A nanobody against a bS18 alanine acetyltransferase

A surface that mixes oily, aromatic and charged side chains sets a binder two tasks at once: to shield the nonpolar groups from water, and to find partners for any charges it covers along the way. Such a site was the problem posed by the ribosomal protein bS18-alanine N-acetyltransferase of a Candidatus Acetothermia bacterium.

Target sequence: MRIRRAGPLDLLGIYRVEKASFPDPWPLLAFLPYVLERDSLAFVAEEEGIVGFLLAFWEGEEVHIHDLAVLPEHRRRGIASALLSRLLDETKGAKRVRLEVRASNAAAQAFYKKHGFREAAFLPHYYEDGEDGILMIREVSQA

Starting nanobody: QVQLQESGGGLVQPGGSLRLSCAASGTLSGLYNSGWYRQAPGKERELVASIILRGKIKYAESVEGRFTISRDNVKNTLYLQMNSLKPEDTAMYYCRDILFDSWGQGTQVTVSS

Co-folded model of the target and the binder:
Amino acid sequence: MRIRRAGPLDLLGIYRVEKASFPDPWPLLAFLPYVLERDSLAFVAEEEGIVGFLLAFWEGEEVHIHDLAVLPEHRRRGIASALLSRLLDETKGAKRVRLEVRASNAAAQAFYKKHGFREAAFLPHYYEDGEDGILMIREVSQA
Amino acid sequence: QVQLQESGGGLVQPGGSLRLSCAASGTLSGLYNSGWYRQAPGKERELVASIILRGKIKYAESVEGRFTISRDNVKNTLYLQMNSLKPEDTAMYYCRDILFDSWGQGTQVTVSS
């Protein structure tokens, strides 16, 4: 299993993981900015094809994680942790790393807490369907 | 390709309300990552509100609590409800499809007493 930066040739692989992970997947071209923009931080986990991805962006001095997904049959093998560790290794210059999760998603919250994130704020009605969000932050000390 | 057309701008007194609409057309026009931006004369274009990645909503601090972004995926239309308008909200308002970096032509909002 190899963790590497995503490029444009990985779009189909990312899309396949997205389709397997979500009932309402984004279209293929929705992932294009993550593999083309200079401020993007996109990583893939590769075995025989793409089995997971992490999508993020630089936002000033912070890093914003947008999504993290692993194929269902490849879960519980540390792939999500490896993707996150690679992002954290490449963003040691950031002031902090942040993300938002649904208040109902206890598994994701536990996963990020295990990796040094803390709940920083409650976000009322943050999601379009009205669900509350939780802002999670990991401080990155010393540039 | 995505084509965007804004409407609903106009002249309004302070404290008034306006509702902007942005109609999207084209093959991949689901407005999955989209938002409203504004540009006042002599200033840089700034984000007002966005709906991104699976329905996450973000507002500029200056409009939070007064403006509401929403969308209708059946009509492929993005909305901005603007309440309690202030003279500082005077600007050209642009709809943007963030995924394809496409912009509409803009609609003018003028708030003056």

All structures here were computed, and every verdict on binding came from a prediction of interface quality, not from measurement. Residues are numbered sequentially along each chain, without an antibody numbering scheme. Substitutions were made in the nanobody, and each design was built from and compared with the best so far, called the reference. The starting nanobody, the initial reference, had no reliably modelled binding position.

Changing glycine 55 to tyrosine in the binding loop CDR2 gave a predicted loss. A bulky ring replaced the most flexible residue, but neither version docked convincingly, so no contact could explain the result.

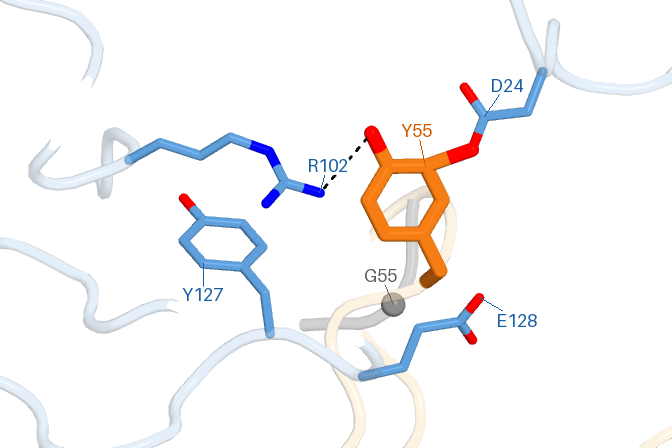
Glycine 55 to tyrosine with target Asp24, Arg102, Tyr127 and Glu128; close-ups show old side chains in gray, new ones in orange and target residues in blue. These views use one predicted model apiece and draw its polar contacts as dashes; the text counts only contacts that most of the models share.

Leucine 53 to isoleucine with arginine 54 to leucine, both in CDR2, came out behind in the prediction. The pair reshaped one aliphatic side chain and removed a positive charge, and the placement stayed uncertain.

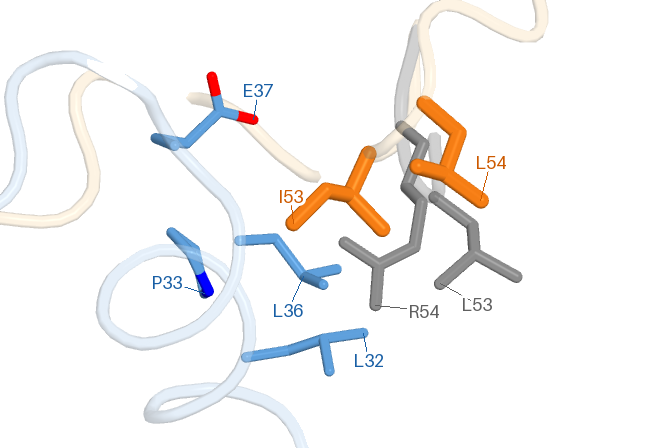
Arginine 54 to leucine and leucine 53 to isoleucine, with target Leu32, Pro33, Leu36 and Glu37.

Predicted affinity decreased with tyrosine 32 to phenylalanine in CDR1, leucine 53 to isoleucine and arginine 54 to threonine. A hydroxyl left the ring and the CDR2 charge was removed, but there were no dependable contacts to interpret.

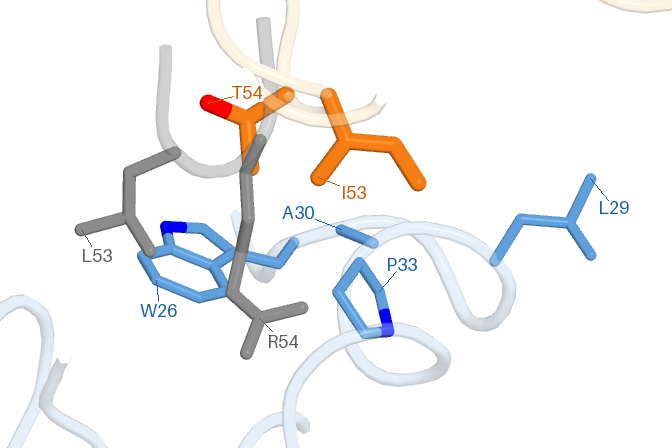
Arginine 54 to threonine and leucine 53 to isoleucine, with target Trp26, Leu29, Ala30 and Pro33.

Tyrosine 32 to arginine, arginine 54 to threonine and, in CDR3, leucine 99 to valine were together computed to be unfavorable. In effect a positive charge moved from CDR2 to CDR1, without yielding a credible complex.

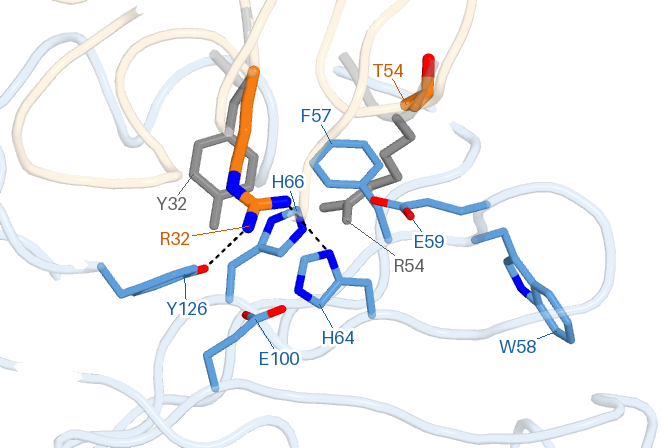
Tyrosine 32 to arginine and arginine 54 to threonine, with target residues including Phe57, Glu59, His64 and His66.

A design combining leucine 53 to arginine, arginine 54 to asparagine and lysine 56 to asparagine brought a predicted loss. CDR2 now had one positive charge instead of two, in a new place. Docking remained unresolved, and the starting nanobody was still the reference.

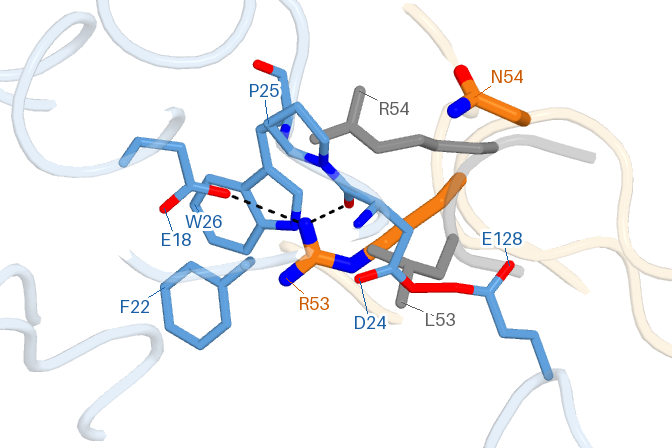
Leucine 53 to arginine and arginine 54 to asparagine, with target residues including Glu18, Asp24, Trp26 and Glu128.

Phenylalanine 100 to tryptophan in CDR3 came out ahead in the prediction. A defined complex emerged, with the indole resting against the target's helical Leu32 and Pro33 and nearby Glu37. The broader ring probably helped settle the nanobody by covering more of this largely nonpolar patch. This design became the reference.

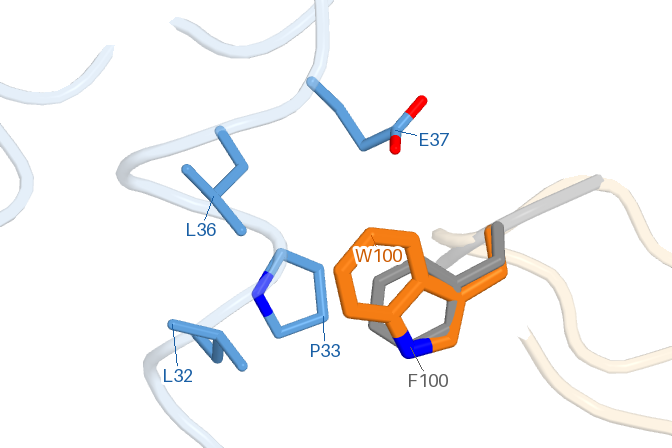
Phenylalanine 100 to tryptophan, with target Leu32, Pro33, Leu36 and Glu37.

Leucine 53 to alanine, arginine 54 to tyrosine and lysine 56 to glutamate produced a large predicted loss. In the reference, Leu53 lay against the target's His66, Arg54 formed salt bridges with its Glu18 and Asp67, and Lys56 lay along its Tyr126 and Tyr127. The variant had no trustworthy placement. Turning a positive loop negative beside target carboxylates was a plausible cause, though the three effects could not be separated.

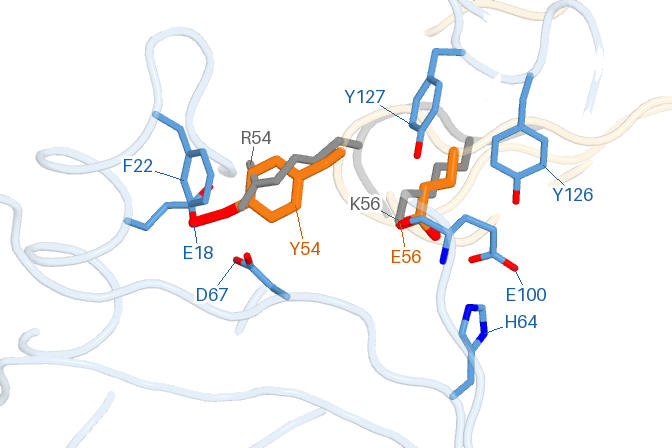
Arginine 54 to tyrosine and lysine 56 to glutamate, with target residues including Glu18, Asp67, Tyr126 and Tyr127.

Predicted affinity increased with asparagine 33 to tyrosine in CDR1 and leucine 53 to valine. The two positions roughly traded partners on the target: position 33 left Trp26 for His64 and His66, while position 53 left His66 for Trp26. The nanobody's Tyr32 also lost touch with Trp26. An aromatic ring against the histidines and a compact hydrocarbon against the indole may have been the better match. Both substitutions entered the reference.

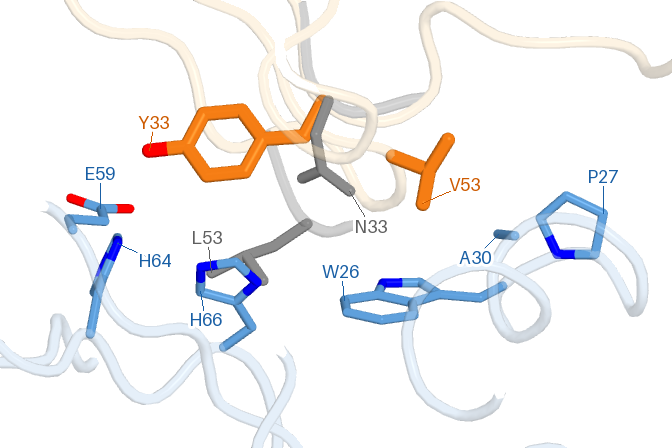
Leucine 53 to valine and asparagine 33 to tyrosine, with target residues including Trp26, His64 and His66.

Arginine 54 to leucine, on its own, came out far behind in the prediction. The arginine had paired with the target's Glu18 and Asp67 while lying against Phe22, Asp24, Pro25 and Trp26. With leucine, the model no longer placed the nanobody with confidence. Leucine offered hydrocarbon but neither charge nor the same reach, which suggested that nonpolar packing alone could not serve here.

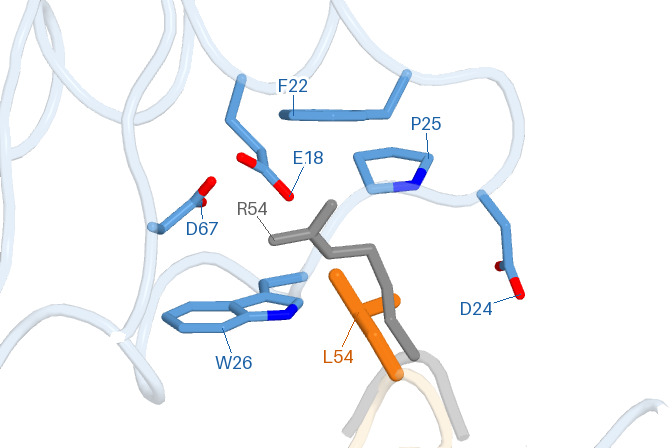
Arginine 54 to leucine, with target residues including Glu18, Phe22, Trp26 and Asp67.

The combination of leucine 28 to phenylalanine in CDR1, tyrosine 33 to arginine and isoleucine 57 to leucine was computed to be unfavorable. The nanobody shifted, position 28 lost its contact with the target's Leu32, and position 33 left the two histidines for Trp26. Position 57 kept its backbone hydrogen bond to the target's Tyr126 and traded packing on Glu128 for Tyr126 and Tyr127. The new CDR2 contacts apparently did not make up for the disruption of CDR1.

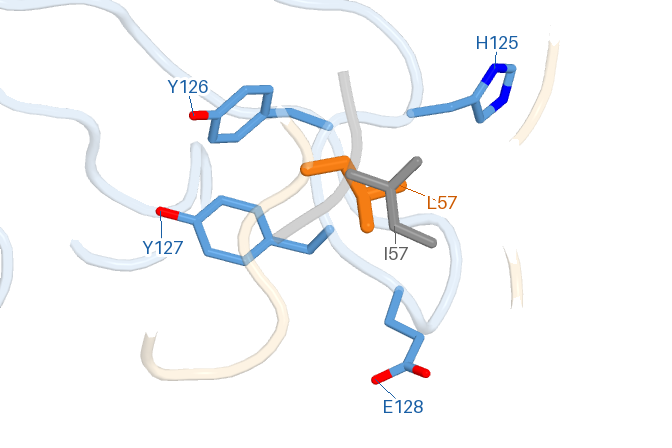
Isoleucine 57 to leucine, with target His125, Tyr126, Tyr127 and Glu128.

Isoleucine 52 to valine, glycine 55 to asparagine and leucine 99 to alanine gave a large predicted gain. Val52 kept the contact with the target's Trp26 and added His66. Asn55 lay against Tyr127, whereas the glycine had made a backbone hydrogen bond with Glu128. Ala99 retained Pro33 but gave up Tyr34 and Phe57.

Meanwhile the nanobody's Tyr33 reached the target's Phe57 and hydrogen-bonded to Glu59, and Arg54 exchanged its earlier salt bridges for ones with Asp24 and Glu128. Trimming two side chains may have made room for this seating, although no single substitution could be credited. All three were carried into the new reference.

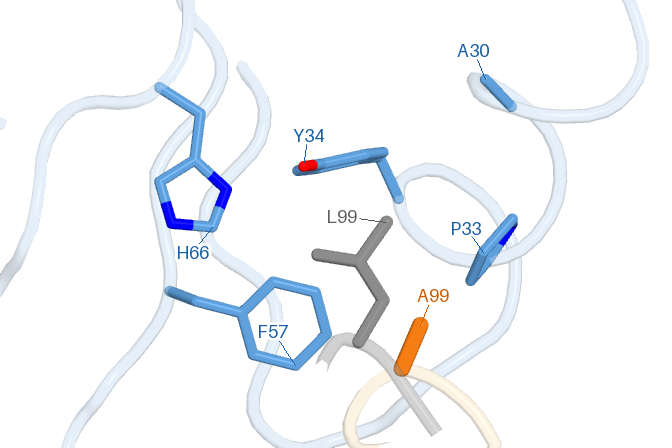
Leucine 99 to alanine, with target Ala30, Pro33, Tyr34, Phe57 and His66.

Returning tryptophan 100 to phenylalanine left predicted affinity essentially unchanged. The smaller ring kept the target's Pro33 and Glu37 but lost Leu32 and Leu36. The indole's extra coverage seemed to matter less now that the rest of the interface had developed. The reference kept Trp100.

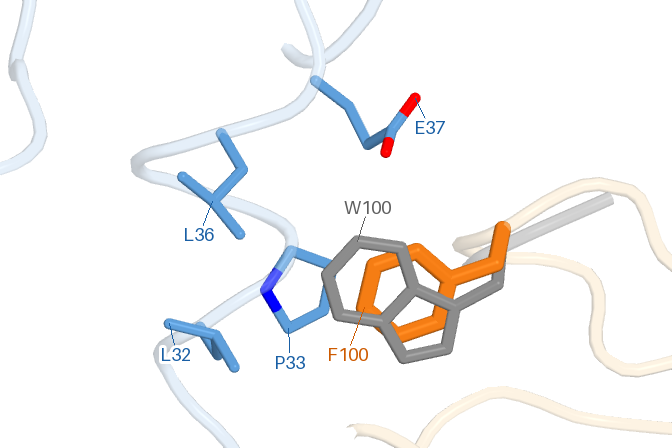
Tryptophan 100 to phenylalanine, with target Leu32, Pro33, Leu36 and Glu37.

With valine 53 to methionine and lysine 58 to tyrosine, predicted affinity decreased. Methionine added the target's Pro27 to the Trp26 contact, but Tyr58 only grazed Tyr126, whereas the lysine had formed a salt bridge with Glu62, albeit near the like-charged Arg98. The nanobody's Lys56 also swapped its hydrogen bonds with Glu100 and Tyr126 for one to the His66 backbone. The lost polar pairings may have outweighed the added packing.

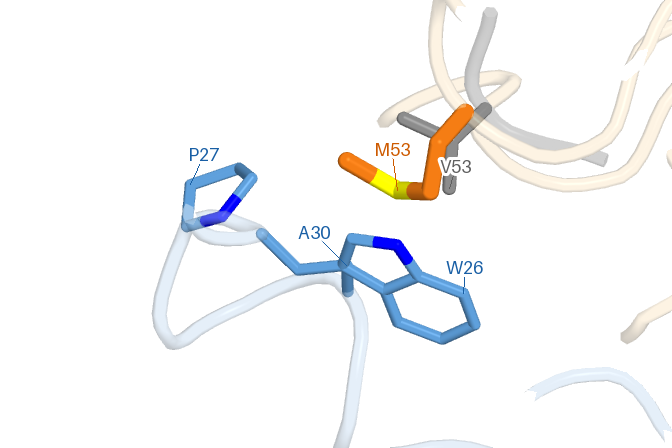
Valine 53 to methionine, with target Trp26, Pro27 and Ala30.

Tyrosine 33 to phenylalanine with arginine 54 to phenylalanine was computed to be strongly unfavorable. The nanobody moved, and the two rings ended up on the target's Leu32 and Leu36, respectively. Phenylalanine could reproduce neither the hydrogen bond to Glu59 nor the salt bridges to Asp24 and Glu128, so the design had probably lost groups that held it in register.

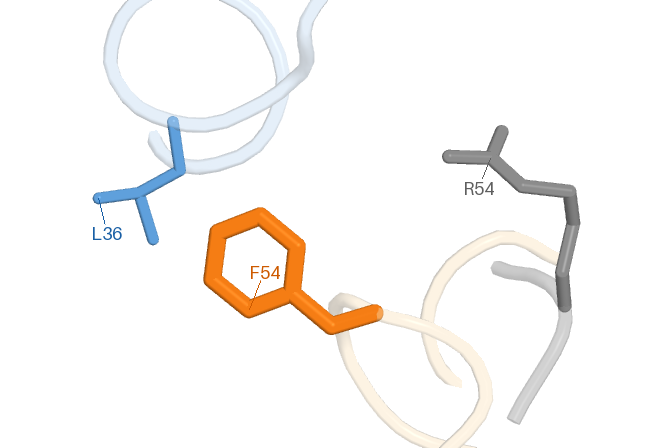
Arginine 54 to phenylalanine, with target Leu36.

Arginine 54 to methionine with asparagine 55 to arginine came out behind in the prediction. Met54 settled against the target's Trp26 in place of the ionic contacts, and position 55 moved from Tyr127 to Glu128 without forming a salt bridge. The nanobody's Lys56 also lost its backbone hydrogen bond to Tyr126. A charge one residue along did not appear to replace the original.

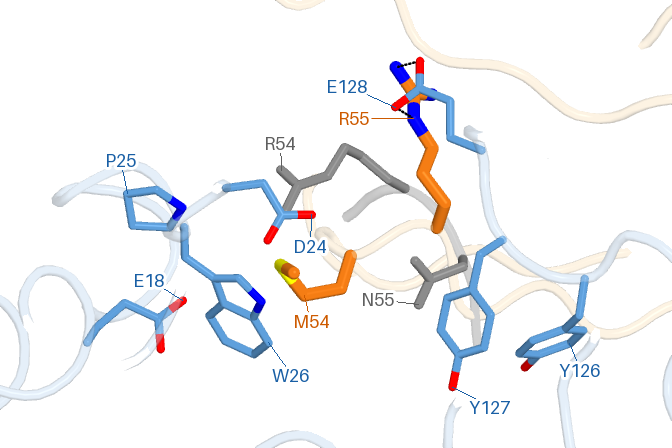
Arginine 54 to methionine and asparagine 55 to arginine, with target residues including Asp24, Trp26, Tyr127 and Glu128.

A large predicted loss followed tyrosine 33 to tryptophan, arginine 54 to serine and alanine 99 to glycine. These removed the hydroxyl that bonded to the target's Glu59, the charge that paired with Asp24 and Glu128, and the methyl that touched Pro33. No reliable complex remained, and the loss of Arg54 alone might have accounted for that.

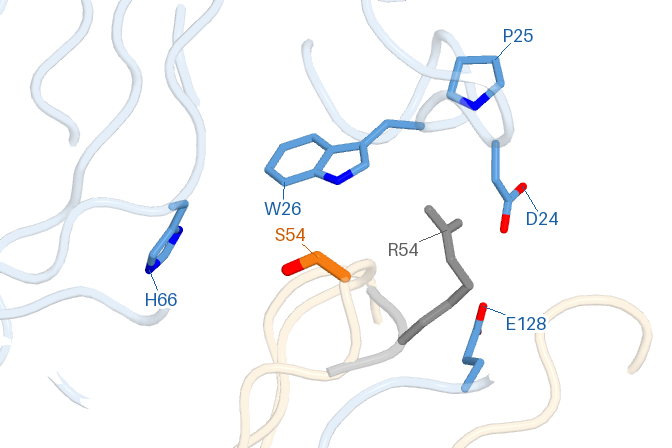
Arginine 54 to serine, with target Asp24, Pro25, Trp26, His66 and Glu128.

The best design overall was therefore the reference carrying Tyr33, Val52, Val53, Asn55, Ala99 and Trp100. It came out far ahead of the starting nanobody in the prediction, with an interface modelled at moderate confidence.

Final nanobody: QVQLQESGGGLVQPGGSLRLSCAASGTLSGLYYSGWYRQAPGKERELVASIVVRNKIKYAESVEGRFTISRDNVKNTLYLQMNSLKPEDTAMYYCRDIAWDSWGQGTQVTVSS

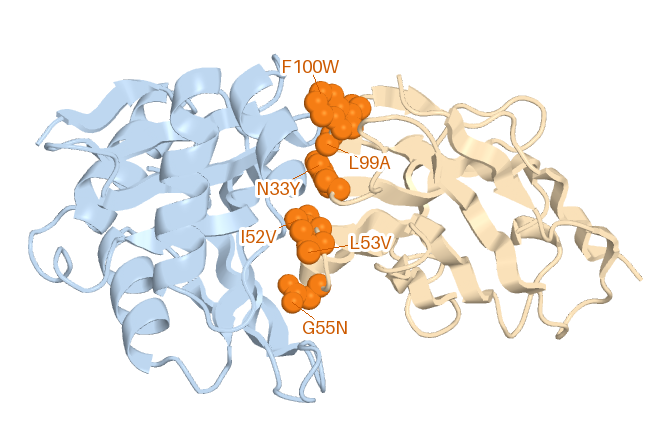
The final complex, with the target in pale blue, the binder in pale orange and side chains that differ from the start as orange spheres.

On this target the predictions favored, most clearly, arginine at nanobody position 54, facing the target's Asp24 and Glu128. They also favored an aromatic ring at 100 over the helix around Pro33, with tryptophan ahead early and phenylalanine about equal later. Nanobody Leu28 and Tyr32 covered more of that helical region, while Lys56 and Ile57 hydrogen-bonded to the target's Tyr126 and Lys58 paired with its Glu62.

On the weaker evidence of combined substitutions, the predictions favored tyrosine at 33 against the target's Phe57, Glu59 and His66, compact valines at 52 and 53 beside its Trp26, asparagine at 55 and alanine at 99. They disfavored every design that replaced Arg54, Tyr33 or either CDR2 lysine, so the move to avoid was trading these charged and hydrogen-bonding groups for nonpolar bulk or for groups unable to make the same pairings.